# Editing a minibinder against a Tautonia putative restriction endonuclease domain-containing protein

Target sequence: MSTASPIAADLRPDDPEPFTEVVDGQLVELPPMGTESVWVVSRIQFRIAAFADEQTPGSVVSEMLFTLRKSPLLRRRPDVAFVSAGRWPLDRPIPRDNGWEVVPDLAVEVVSPTDPIEDVMDRVLDFLAAGSTRVWLVLPKPRQVYVYDSPTSIRVLGLDDELDAEPVLPGFRCPVASIFPPMAGPPA

Starting binder, 66 residues: LGEKVLKFIIDKTAYLIERFERAKSEEEAKQTVENLEVFLDVAGVGLDEVVDKMLERAGLPPRRRR

The two are predicted to dock like this:
Amino acid sequence: MSTASPIAADLRPDDPEPFTEVVDGQLVELPPMGTESVWVVSRIQFRIAAFADEQTPGSVVSEMLFTLRKSPLLRRRPDVAFVSAGRWPLDRPIPRDNGWEVVPDLAVEVVSPTDPIEDVMDRVLDFLAAGSTRVWLVLPKPRQVYVYDSPTSIRVLGLDDELDAEPVLPGFRCPVASIFPPMAGPPA
Amino acid sequence: LGEKVLKFIIDKTAYLIERFERAKSEEEAKQTVENLEVFLDVAGVGLDEVVDKMLERAGLPPRRRR
Repeated sequence: MSTASPIAADLRPDDPEPFTEVVDGQLVELPPMGTESVWVVSRIQFRIAAFADEQTPGSVVSEMLFTLRKSPLLRRRPDVAFVSAGRWPLDRPIPRDNGWEVVPDLAVEVVSPTDPIEDVMDRVLDFLAAGSTRVWLVLPKPRQVYVYDSPTSIRVLGLDDELDAEPVLPGFRCPVASIFPPMAGPPA
Repeated sequence: LGEKVLKFIIDKTAYLIERFERAKSEEEAKQTVENLEVFLDVAGVGLDEVVDKMLERAGLPPRRRR
């Protein structure tokens, strides 16, 4: 593999594997996403990327490893993230290994049915504690988005609502219904 | 396509191929293939088009087609 992607990282002991995180200094494996989660993540990232190309300077990434805390080491890999030019200047190279030492302005987490709730909560709170401005917790089964403004200030959006990313992506709007695939069959 | 959309297409494709190469079971390999198919459908591109976009982003000439 060429050196074009950070997910082809070195397997040395101080480098995380490309499908892992580091939680309190311990390497944690990340299983592959389910197909519905891939659909949702891809739609969200396309919407953010298309908007940011026209409007807001920054980097939109998926599966990128961020170093949120150095001691004890905490590195998280959100499903989608946006890093504003204010947090990482556009002319500064993005590191290709060992985690990007910046806290994303927005972190997006898409929950699978098999995720333990405590692990999901830990991830959300880790981003917020590190300094993310917003965290989106996306729940494909109920077709809801939980928007965390802080650990204790949460908005819940359903299919009739419009998702915004204020103040991270000013003017961004996305119908919640558009991030989920069509429902199969009639409701129960 | 804008630069951020193009980067997303390329990076996600590379990530899913790496997932397939490192699959620990037949189930994971099958899941990763399905995930790649879903991603390409959402992106509205095929693998050949992803390669063309990689060359364009690098400023290299397009491939000759056979």

The site combined a helical face of the target, including Trp39, Ser42, Phe46 and Asp53, with loops and strands carrying Phe19, Pro32, Met33 and Glu63. Two binder helices lay across it. All structures and effects here were computed, and none was confirmed by experiment. Each trial was compared with the working design, the best one up to that point.

## Trial 1: F8Y, A14V, E34Y

F8Y, A14V and E34Y together were expected to reduce affinity. Binder Tyr8 kept the phenylalanine's packing on target Gln45 and Phe46 but lost Ser42, perhaps because of its added hydroxyl. Binder positions 14 and 34 had little or no target contact before or after.

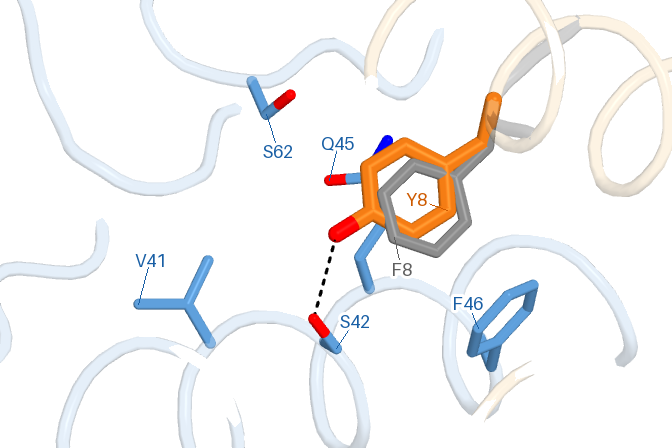
F8Y near target Ser42, Gln45 and Phe46, with the old side chain gray, the new one orange and target residues blue. In every panel, a dashed line is a polar contact in that particular model; a bond that most other predictions lack is treated as absent in the text.

## Trial 2: F8E, Q31N, E34R

A large drop in affinity was predicted for F8E, Q31N and E34R. No reliable bound arrangement emerged. Placing a charge against target Phe46 may have been costly, as may shortening binder Gln31, which had hydrogen-bonded to target Thr35.

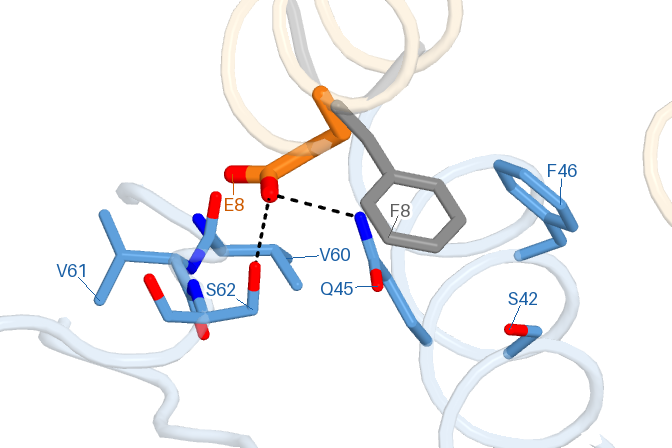
F8E near target Ser42, Gln45 and Phe46.

## Trial 3: V42I

V42I was expected to leave affinity essentially unchanged. On the binder's second helix, Ile42 retained the valine's contacts with target Trp39, Ser42 and Phe46, though not Arg43. The extra carbon apparently fitted without adding much.

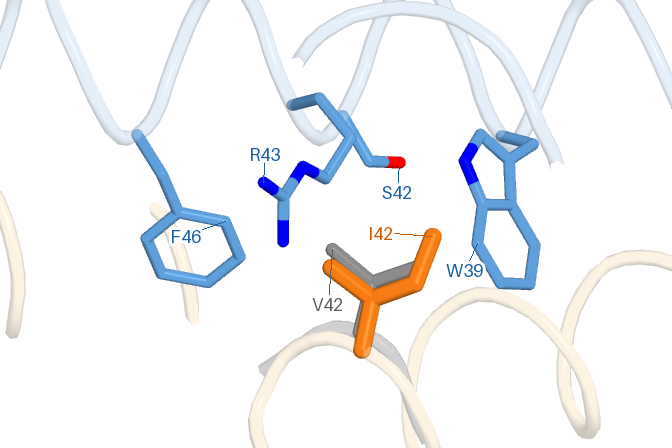
V42I beside target Trp39, Ser42, Arg43 and Phe46.

## Trial 4: E3H, K12N, R19W

E3H, K12N and R19W were expected to reduce affinity sharply. The complex could not be modelled confidently. The edits removed binder Lys12, the salt-bridge partner of target Glu63, and binder Arg19, which had lain against target Phe19 and Pro32 and hydrogen-bonded to the Leu30 backbone. Their separate costs remained unknown.

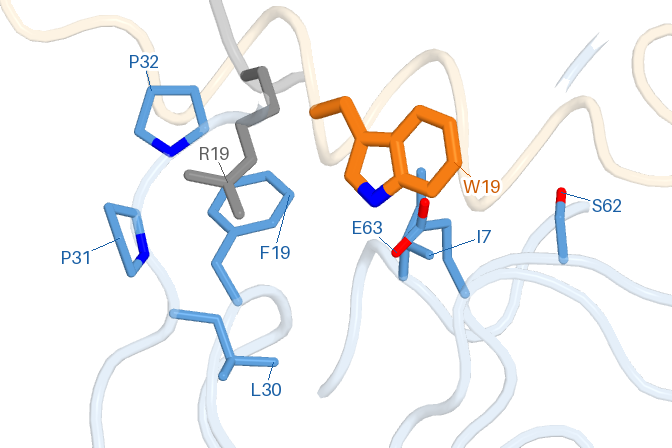
R19W, overlaid on the earlier design's pose, near target Phe19, Leu30 and Pro32.

## Trial 5: L1M

L1M was expected to enhance affinity and joined the working design. Neither residue at the binder's N-terminus touched the target consistently. Binder Phe39 gained contact with target Phe46, but it had also done so in trials 1 and 3, so the contacts did not explain the improvement.

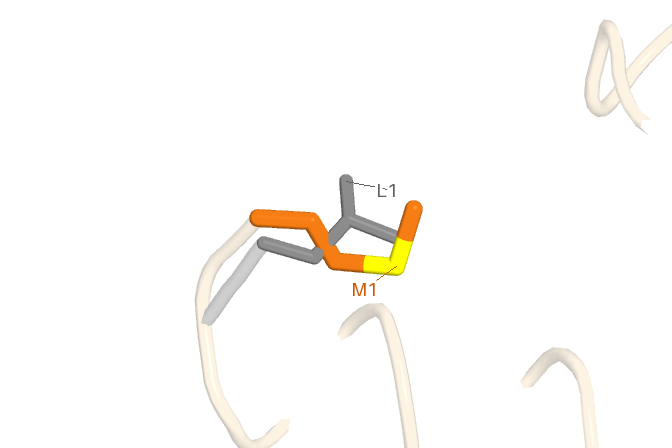
L1M, with no target residue close enough to draw.

## Trial 6: E3D, E28Q, A43K

With E3D, E28Q and A43K, predicted affinity fell steeply. The binder's placement became uncertain. Its small Ala43 had rested against target Phe46, where a long, charged lysine plausibly fitted poorly, although the other edits could have contributed.

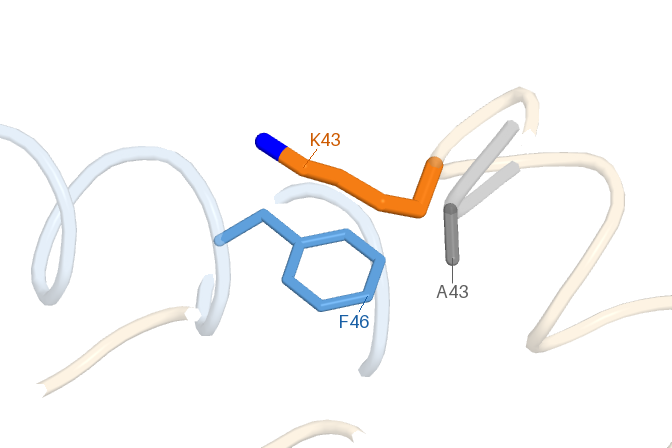
A43K beside target Phe46.

## Trial 7: K4L, K12R, V42L

Little change in affinity was expected from K4L, K12R and V42L, and they were not kept. Binder Leu4 preserved the backbone hydrogen bond to target Asp53 but lost Val60. Binder Arg12 maintained the salt bridge to target Glu63 and added a hydrogen bond to Ser62, while binder Leu42 retained only target Trp39. Gains and losses may have cancelled.

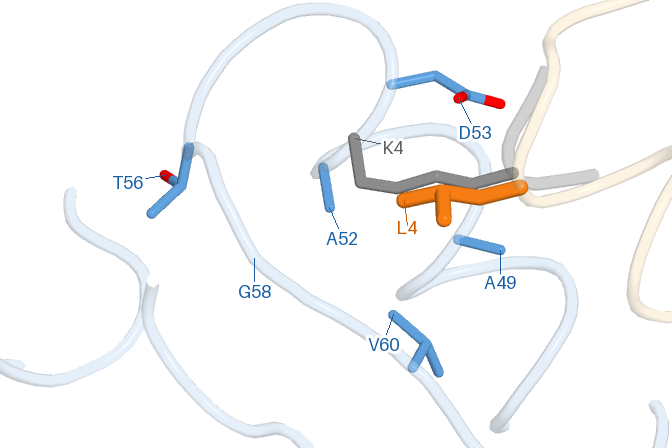
K4L near target Ala49, Ala52, Asp53 and Val60.

## Trial 8: F8L, I9S, E18W

F8L, I9S and E18W were expected to reduce affinity greatly. There was no dependable pose to inspect. Binder Phe8 and Ile9 had both covered target Phe46, and a small, polar serine probably suited that ring poorly. A bulky tryptophan also replaced binder Glu18 beside target Phe19.

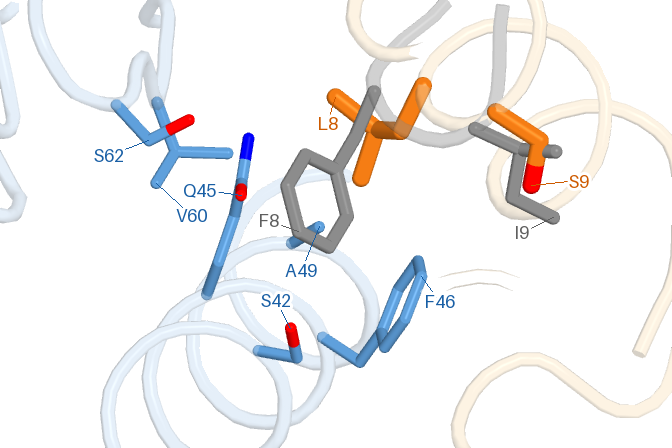
F8L and I9S near target Gln45, Phe46 and Ala49.

## Trial 9: Y15F, R19E, E28V

Much weaker binding was predicted for Y15F, R19E and E28V. Without a trustworthy pose, only the old contacts offered clues. Binder Tyr15 had touched target Phe19 and Glu63, and binder Glu28 had touched target Pro32. Glutamate at binder position 19 could not donate the arginine's hydrogen bond to the target Leu30 backbone, one possible cause.

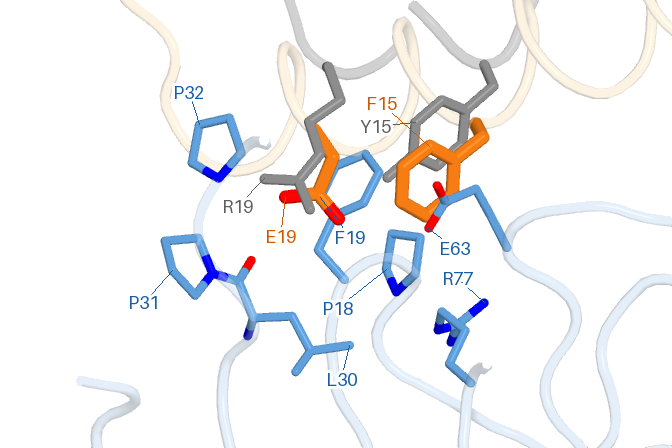
R19E and Y15F, overlaid on the earlier design's pose, near target Phe19, Leu30 and Glu63.

## Trial 10: E3L, F8L, Q31Y

The combination of E3L, F8L and Q31Y was expected to reduce affinity substantially. Binder Leu3 kept its backbone hydrogen bond to target Asp53, but binder Leu8 reached only target Gln45, losing Ser42 and Phe46. Binder Tyr31 met target Pro32, whereas the glutamine had grazed Met33 through Thr35. Binder Lys4 also lost target Ala49 and Val60, suggesting a looser first helix.

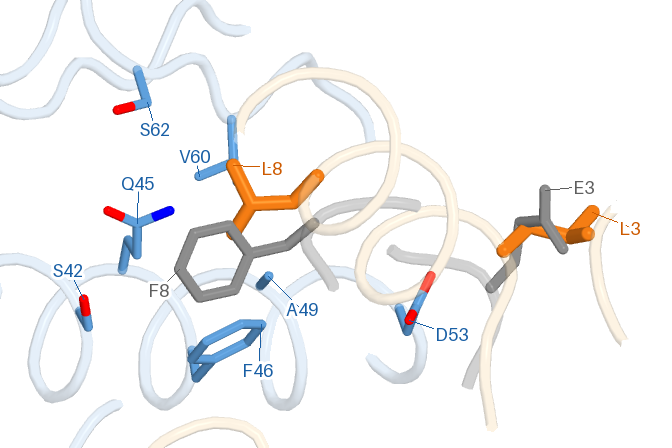
F8L and E3L near target Gln45, Phe46 and Asp53.

## Trial 11: A43G

On its own, A43G was expected to reduce affinity. Without the methyl group, binder position 43 scarcely reached target Phe46, and binder Phe39 lost target Ser42. The cost probably reflected poorer packing, glycine's tendency to destabilize helices, or both.

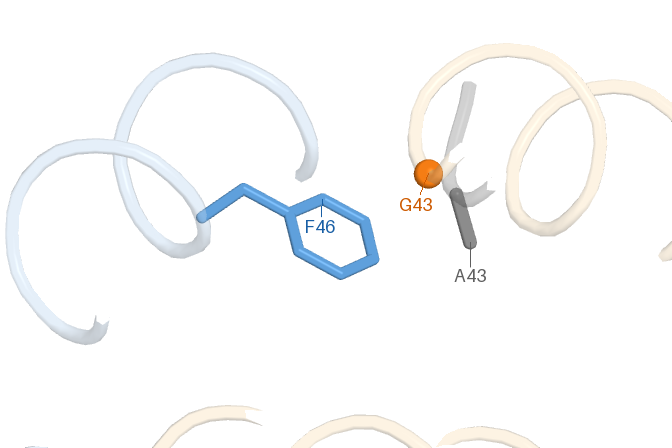
A43G beside target Phe46.

## Trial 12: E28D

Predicted affinity held steady with E28D, which was not adopted. Binder Asp28 lay against target Pro32 as the glutamate had, so the shorter acid apparently sufficed.

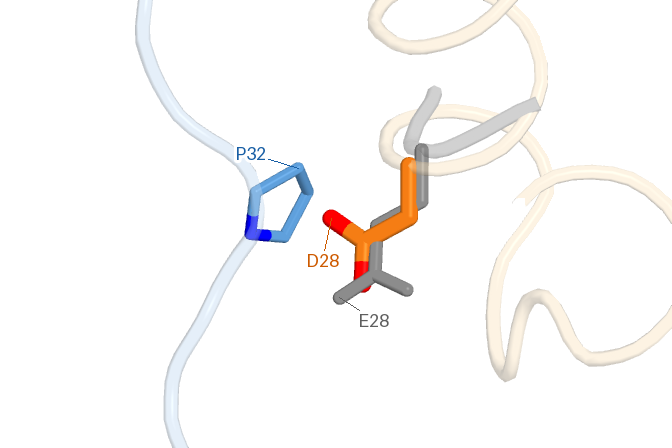
E28D beside target Pro32.

## Trial 13: E18D, R22S, E28L

E18D, R22S and E28L brought a large expected reduction in affinity. All three positions lost steady contact: binder residue 18 with target Phe19, residue 22 with target Pro18 and Phe19, and residue 28 with target Pro32. Long charged side chains can pack through their carbon stems, and the shorter Asp18 and Ser22 probably lacked the reach.

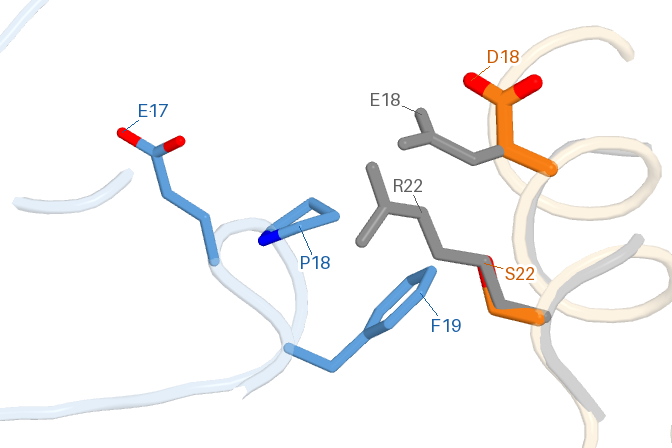
R22S and E18D near target Pro18 and Phe19.

## Trial 14: E3V, V5T, R19M

For E3V, V5T and R19M, affinity was expected to fall markedly. No convincing complex was obtained. Binder Val5 had nestled against target Phe46, Ala49 and Ala50, a nonpolar patch that may have disfavored threonine's hydroxyl. Methionine also lacked the hydrogen-bonding group of binder Arg19.

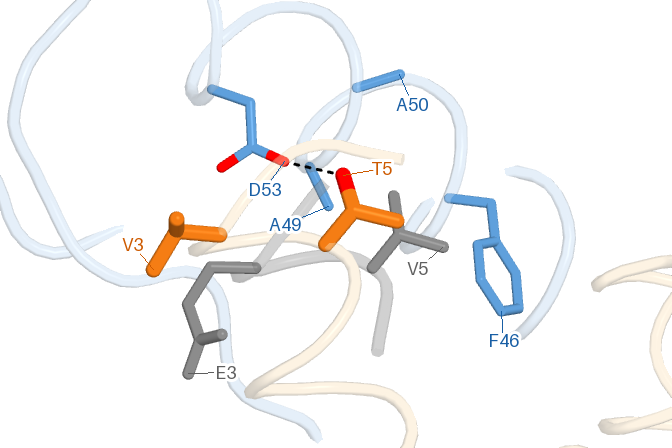
V5T and E3V near target Phe46, Ala49, Ala50 and Asp53.

## Trial 15: F8V, K12F, V42I

Together, F8V, K12F and V42I were expected to enhance affinity, and all were carried forward. Binder Val8 still touched target Gln45 and Phe46, though not Ser42. Binder Phe12 gave up the lysine's salt bridge to target Glu63 and packed against Met33, Val41 and Ser62. Binder Ile42 repeated its trial 3 contacts. Because V42I alone had been neutral, the gain plausibly came from the first helix, with a smaller residue 8 perhaps accommodating the new ring, but neither edit was tested alone.

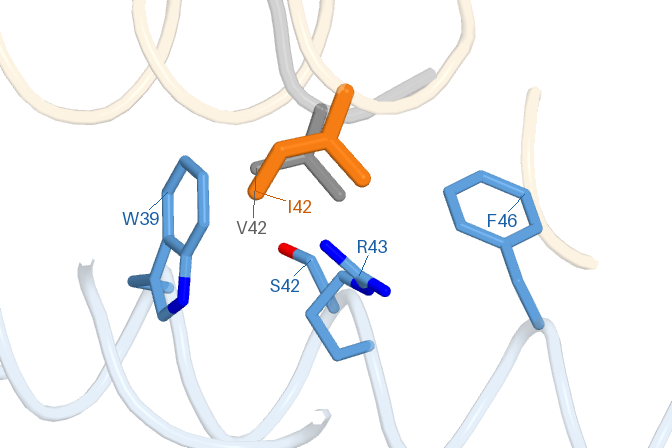
V42I beside target Trp39, Ser42, Arg43 and Phe46.

## The final design

The best design combined L1M, F8V, K12F and V42I. It had a confidently modelled interface and far better predicted affinity than the start.

Final sequence: MGEKVLKVIIDFTAYLIERFERAKSEEEAKQTVENLEVFLDIAGVGLDEVVDKMLERAGLPPRRRR

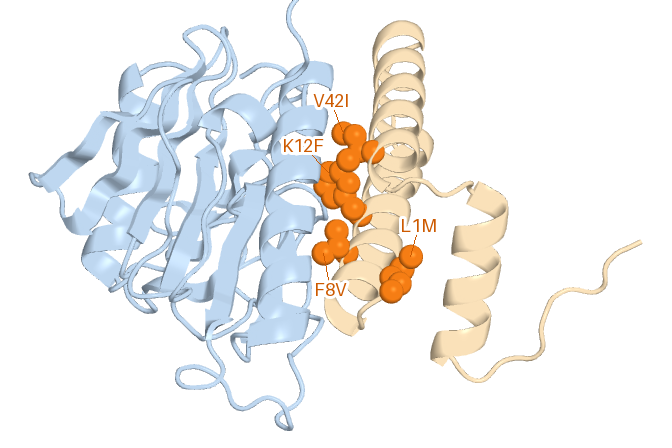
The final complex, with the target pale blue, the binder pale orange and changed side chains as orange spheres.

## What this target wants from a binder

The predictions favored nonpolar side chains around target Phe46: binder Val5, Val8, Ile9, Phe39, Ala43 and valine or isoleucine at 42. They also favored binder Phe12 against target Met33 and Val41, at least alongside Val8 and Ile42. Binder residues 3 to 5 held target Asp53 through backbone hydrogen bonds.

At the target's loops, the favored designs kept binder Tyr15 and the long Glu18, Arg19 and Arg22 around target Phe19, with either acid at binder position 28 against target Pro32. Binder Gln31 and Asn35 hydrogen-bonded to target Thr35.

The predictions argued against glycine at binder position 43. More tentatively, since these edits came in groups, they argued against polar or charged replacements facing target Phe46, replacing binder Arg19, and shortening the side chains that reached target Phe19.